The target is a DUF1440 domain-containing protein from Bacteroidota.

Target sequence: MAASASDDFAHALISGLSGSVVLTLVHQAARQATPDAPRMDILGMRGLRKILSAADAPQPDHKTAYNITMAGDLLVNGLYYSLVGTGSDAWLRGAALGVAAGVGGVLLPGPMGLGNGPSNRTPQTQLMTVAWYTLGGLAAAGMSRLWSRLGKQ

Starting binder, a 66-residue minibinder: SELKKKLELEDIEDEYELEADFHKSGFESFKKKNPGYSEEDLEKYKKGLEEIKEKYEKKLKEVEAR

A model of the two together, with the target as the first chain:
């Protein structure tokens, strides 16, 4: 039975969200294991602060900001990783999306005025940043391919 | 190791700056909505900022003691 457009949308979205969950879990686990681990949550909260200031919106307290940032990161990364799609090229897309996001996470915070320390403290921090995002992209791709295989039965 | 301690201190510094920045920005937003804010409101803000400072000074001392 051929998949409908709405089935394809759900397939891609669930795959992207799976990748985002894996990224988040790996990021949090690494924080517990080593001080070299990237702190993308710090960069996210700095970004939230800049966005709210630019919109002339009220600033939340720190705890609320953290919760908004974590939820927003999960959703935004999930939507981003949904670009792995539903086709046979999901592995290539997942690797490319993950590497691009990881490299962006190393290079963009400085020019964006967020400070680059949280993703750049050591060479190992830079490597972990790229690696964690790449793992997320590959997890999204893996879910996409698993879903396709199960659906073809 | 000395590198591990340095990285932990950098983390504490970044977290302090972030929390303090949200607190300061929150008060600035409060002032926009409440232009007639009271001396009590200002004192609450100052107390909150001091509590943040004390929290992160404690964390810093804990790392230095190791």

The site combines target helix residues, including I42, M45, R46, R49, H62 and R121, with loop residues such as P35, R39 and P58 through D61. The binder lays its first helix across it, offering acidic groups to the arginines and L7, L18 and F22 to nonpolar surfaces. Every structure and outcome here is computed, with no measurement behind it. Each round edits the template, the best design so far.

Round 1. Is E15R with L18Q predicted to gain binding?

Result: No, it loses a great deal. No reliable pose emerges. Binder E15 had paired with target R39, while L18 lay against target I42, M45 and R46. Reversing the charge and putting a polar amide on that patch could each be costly.

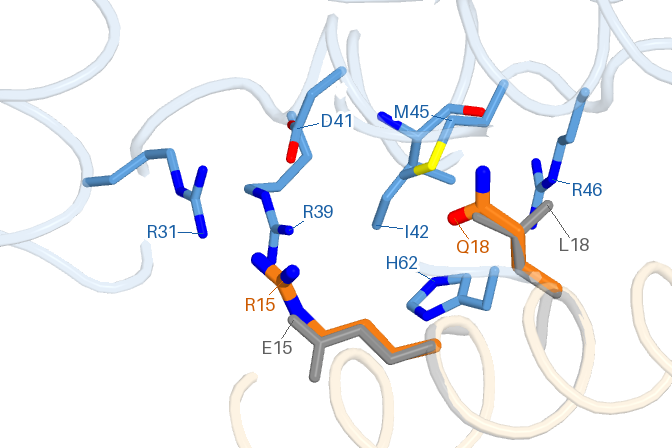
L18Q and E15R overlaid on the earlier pose near target R39, I42, M45 and R46, with old side chains gray, new ones orange and target residues blue. Throughout, dashed lines are the polar contacts of just the one model drawn; some don't hold up in repeat predictions, and the text doesn't count them.

Round 2. Is S25G with K58A expected to retain less affinity than the template?

Result: No, it holds more, and both edits carry forward. Binder S25 loses its hydrogen bond to target R49, and the glycine only grazes target Q59. Binder D21 trades a backbone hydrogen bond to R49 for a salt bridge, which may help. Position 58, on the binder's second helix, has no lasting contact either way. Neither edit can claim the gain alone.

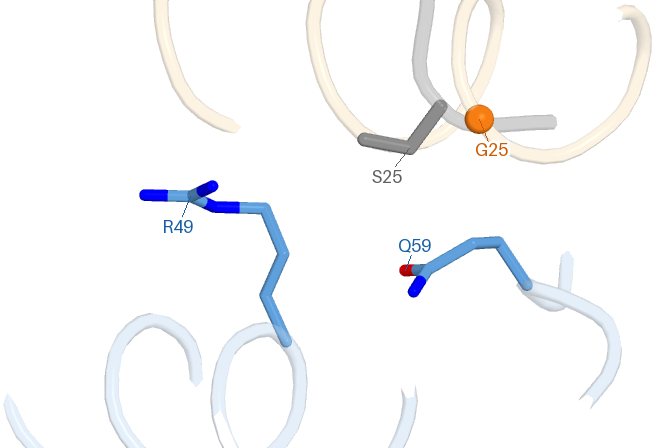
S25G beside target R49 and Q59.

Round 3. Is K4R with E19N a predicted help, a hindrance or neither?

Result: A large hindrance. Binder positions 4 and 19 still touch target P35 and H62, respectively. However, target R121 loses its backbone hydrogen bond with binder L7 and its salt bridge with binder E10. Which edit is responsible is unclear.

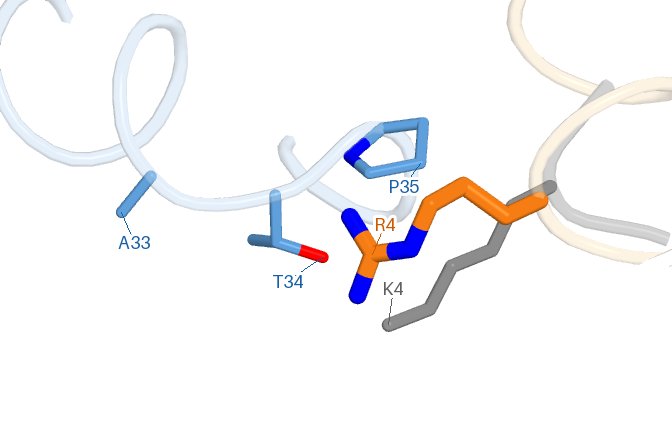
K4R near target A33, T34 and P35.

Round 4. Should E10Q count as a gain in modelled binding?

Result: No, it is a heavy loss. Binder E10 gives up its salt bridge to target R121, and the glutamine instead touches target P35 and hydrogen-bonds to its backbone. The binder L7 bond to R121 also goes. A negative charge here probably suits the arginine-rich surroundings.

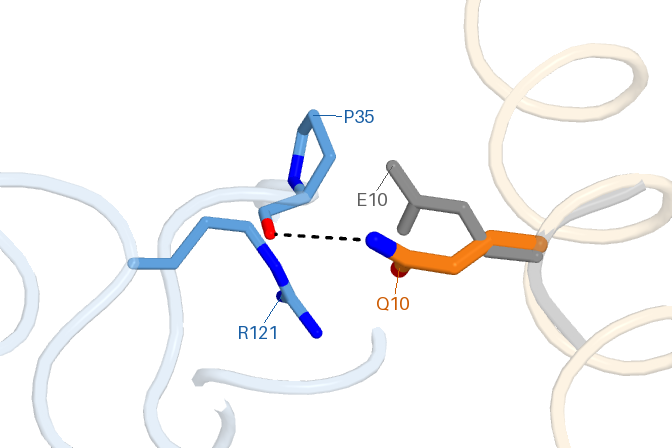
E10Q near target P35 and R121, with the old binder placed on the new pose.

Round 5. Does E19Y with S29I retain less predicted affinity?

Result: Yes, far less. Binder E19 had rested on target H62, and S29 had brushed target P58 and Q59. Both replacements are bulkier and more hydrophobic, but without a dependable pose the cause stays open.

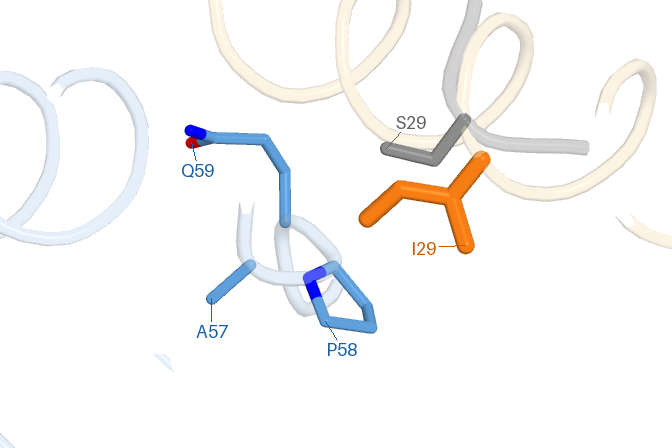
S29I overlaid on the earlier pose near target A57, P58 and Q59.

Round 6. What is the computed verdict on L18V: help, hindrance or neither?

Result: A help, and it joins the template. Leucine had touched target I42, M45 and R46, whereas valine keeps only M45. Binder D14 gains a salt bridge to target R121, and binder E10 and E15 settle against target R121 and R39, respectively, although the L7 bond to R121 is lost. The shorter side chain may let the helix seat better.

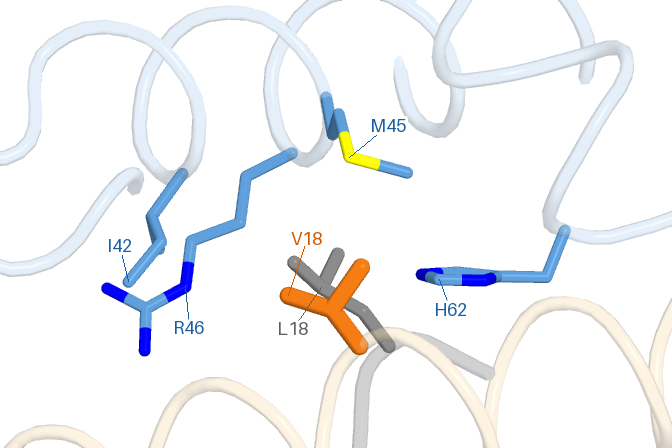
L18V among target I42, M45, R46 and H62.

Round 7. Is D11N with G26L expected to gain binding?

Result: Yes, and both edits are kept. Binder D11 had formed salt bridges with target R39 and R121. Asparagine instead hydrogen-bonds to R121 and the target P35 backbone, and lies against R121. Binder G26 had scarcely reached target Q59, while leucine covers target P60 and D61. Either change could supply the gain.

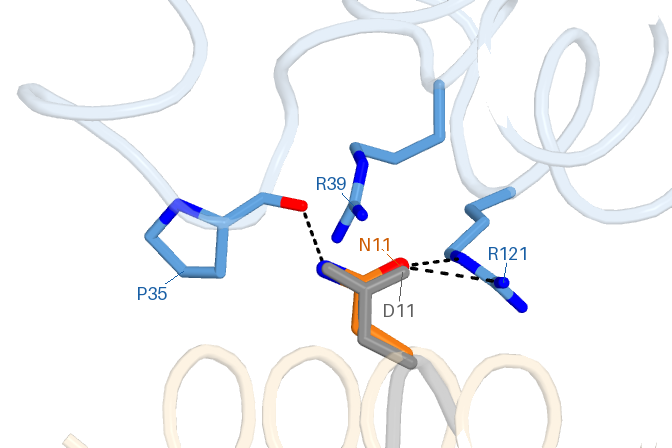
D11N near target P35, R39 and R121.

Round 8. Does F22Q retain less modelled affinity than the template?

Result: Yes, much less. The binder's phenylalanine had nestled among target M45, R49, P60, H62 and A65. Glutamine offers just a hydrogen bond to H62, apparently a poor exchange for a broad nonpolar ring.

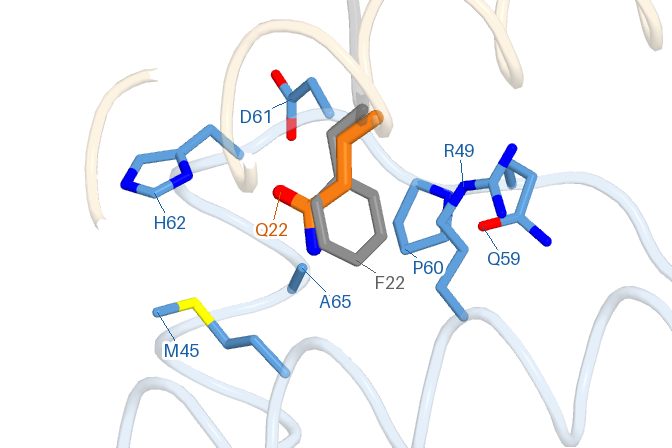
F22Q among target M45, R49, P60, H62 and A65.

Round 9. Is N11V predicted to help, hinder or do neither?

Result: Neither, really, so N11 stays. Valine still leans on target R121 but cannot make asparagine's hydrogen bonds. Binder L7 and E15 also lose packing against target D36 and R39, respectively. Those hydrogen bonds therefore seem dispensable.

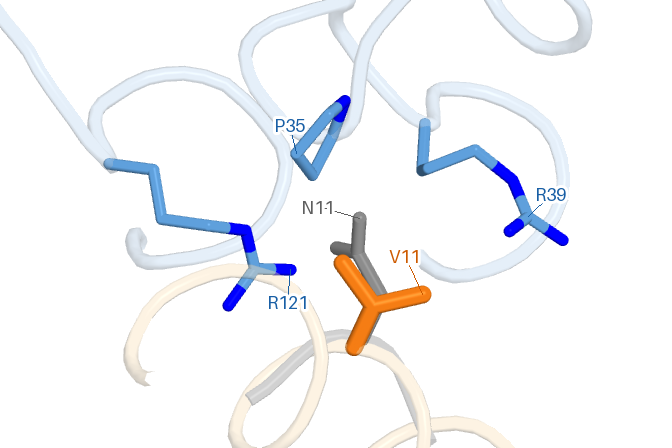
N11V beside target P35, R39 and R121.

Round 10. Should N11R with V18I be considered a predicted gain?

Result: No, binding falls sharply. Binder R11 abandons target P35 and R121 and barely reaches target R39. Binder I18 adds target R46 to its M45 contact, but binder L7, D14 and E15 lose packing against target D36, I42 and R39, respectively. Added positive charge and extra bulk are both plausible causes.

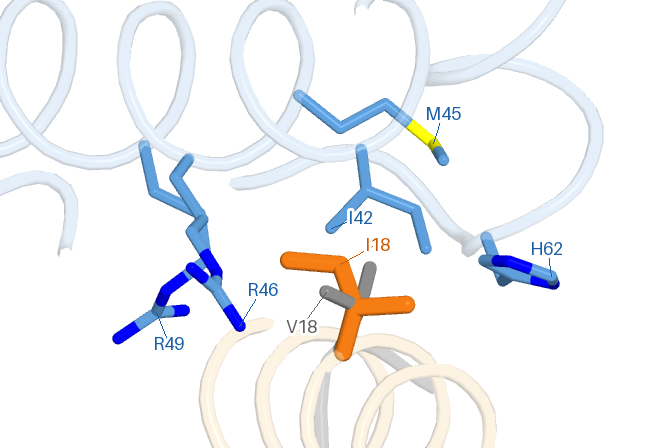
V18I near target I42, M45 and R46.

Round 11. Is K4L with D21E expected to hold less affinity?

Result: No, about the same, and neither edit is adopted. Binder position 4 still rests on target P35, and position 21 on target R49. Leucine can presumably stand in for lysine's hydrocarbon stem, while glutamate preserves the charge.

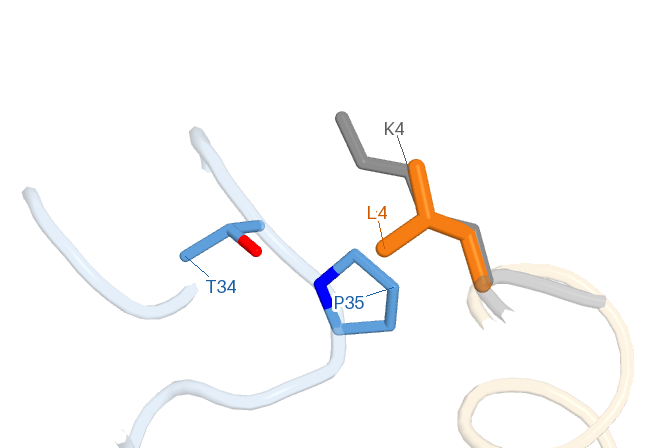
K4L beside target T34 and P35.

Round 12. In the prediction, is E10D with E15F a help, a hindrance or neither?

Result: A major hindrance. No trustworthy pose is found. Binder E10 and E15 had formed salt bridges with target R121 and R39, respectively. Aspartate keeps its charge with less reach, whereas phenylalanine removes the charge altogether.

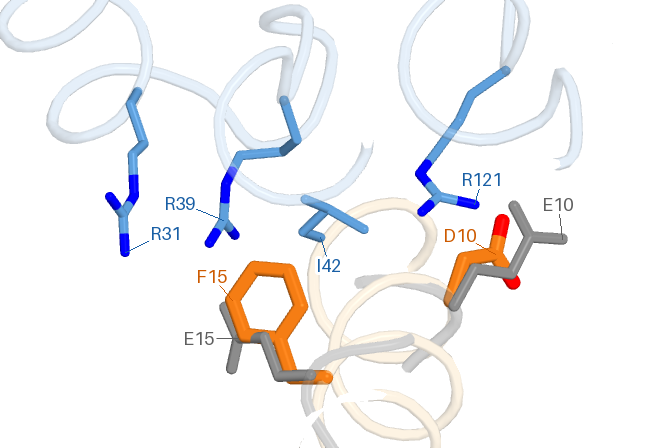
E15F and E10D overlaid on the earlier pose near target R31, R39, I42 and R121.

Round 13. Does N11D with E17F gain computed binding?

Result: No, it loses heavily. The complex cannot be placed with confidence. Binder N11 had bonded to target P35 and R121, and E17 had paired with target R46. Earlier templates accommodated D11, so suspicion leans toward replacing the E17 charge with a ring, though that edit is not isolated.

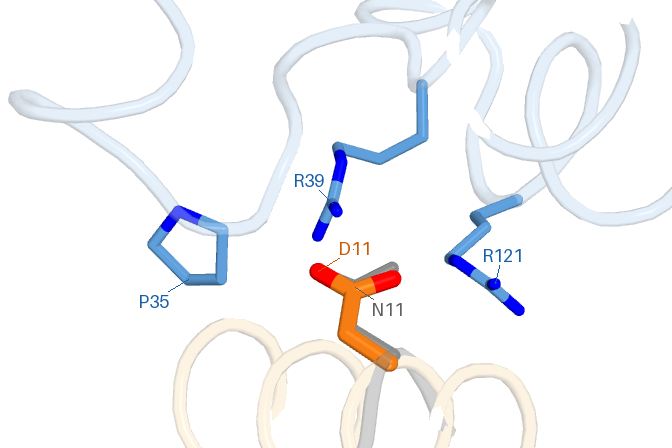
N11D overlaid on the earlier pose near target P35, R39 and R121.

Round 14. Does N11R alone retain less predicted affinity?

Result: Yes, less. The hydrogen bonds to target P35 and R121 disappear, and the binder's new arginine sits close to target R39. Since valine sheds the same bonds harmlessly, charge repulsion is the likelier cause. The steeper fall in round 10 suggests that V18I adds a cost there.

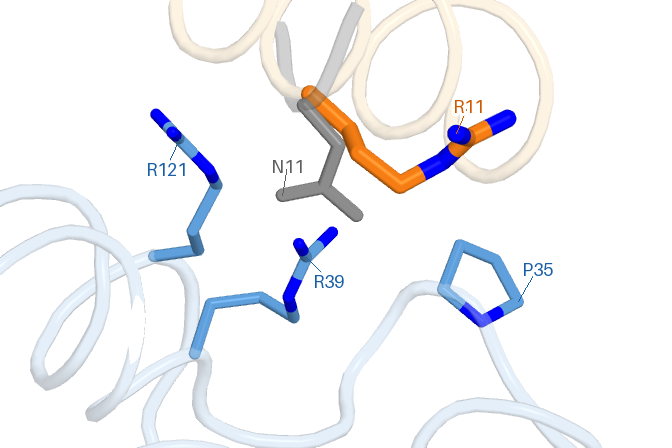
N11R near target P35, R39 and R121.

Round 15. Is N11V with V18W expected to help, hinder or do neither?

Result: It hinders greatly. The binder shifts, and neither edited residue keeps a stable target contact. Binder K4 and L7 leave target P35, and L7 also leaves target D36. N11V alone is neutral, so tryptophan is probably too large for valine's place against target M45.

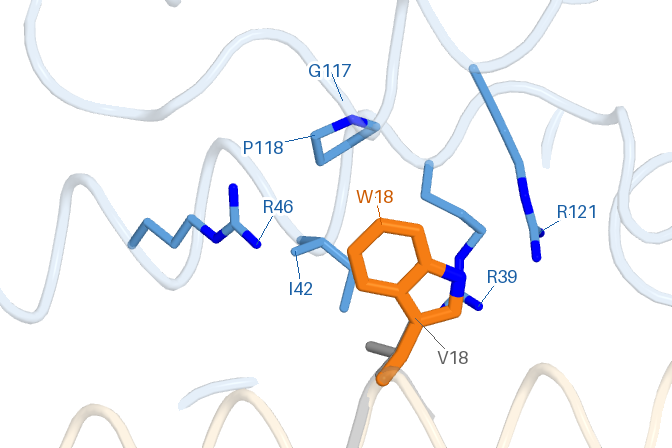
V18W near target R39, I42, R46 and R121, with the old binder placed on the new pose.

Round 16. Should E10D alone count as a predicted gain?

Result: No, binding is about unchanged, and E10 stays. The binder's aspartate still touches target R121 but loses the salt bridge. Set beside E10Q on an earlier template, this suggests that the charge matters more than the exact pairing. It also points to E15F as the main problem in round 12.

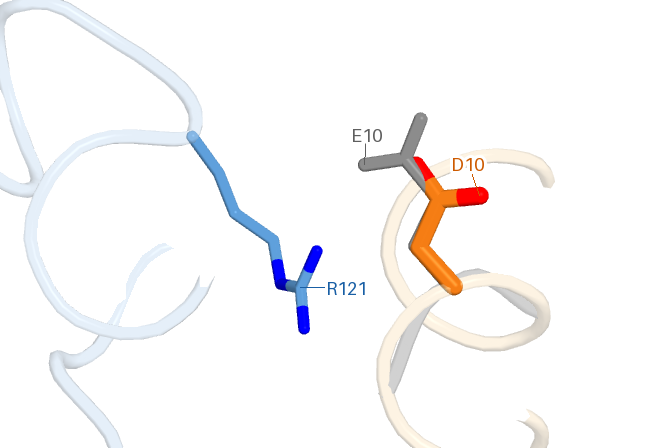
E10D beside target R121.

The best design is the template from round 7, carrying D11N, L18V, S25G, G26L and K58A. It is predicted to bind far better than the start, with a confidently modelled interface.

Final sequence: SELKKKLELENIEDEYEVEADFHKGLFESFKKKNPGYSEEDLEKYKKGLEEIKEKYEAKLKEVEAR

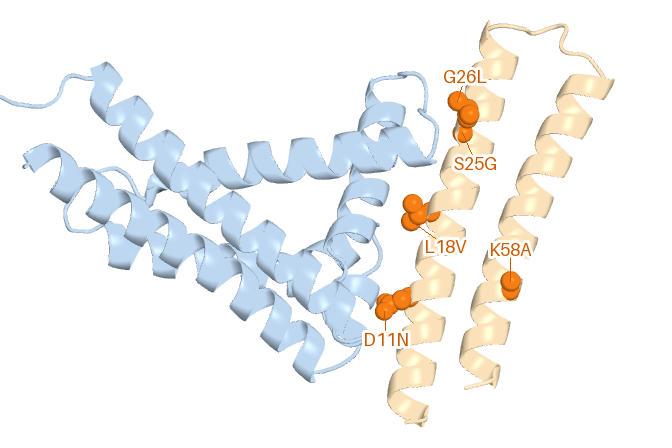
The final complex, with the target pale blue, the binder pale orange and side chains that differ from the start as orange spheres.

The predictions favor a helix with acidic side chains facing the target's arginines: binder E10 or D10 by R121, D14 between R46 and R121, E15 by R39, E17 by R46, and D21 or E21 by R49. They also favor a compact valine at binder position 18 against target M45, and the F22 ring beside target P60, H62 and A65. Binder L7 and L26 extend the packing onto the target's loops, although L26 and G25 each improve the design only as part of a pair. Binder position 11 accepts a small neutral residue, asparagine or valine.

The changes to avoid in the binder are arginine at 11, glutamine at 10 or 22 and, probably, a large ring at 18 or loss of the acid at 15. Paired edits also counsel caution about replacing E17 or E19.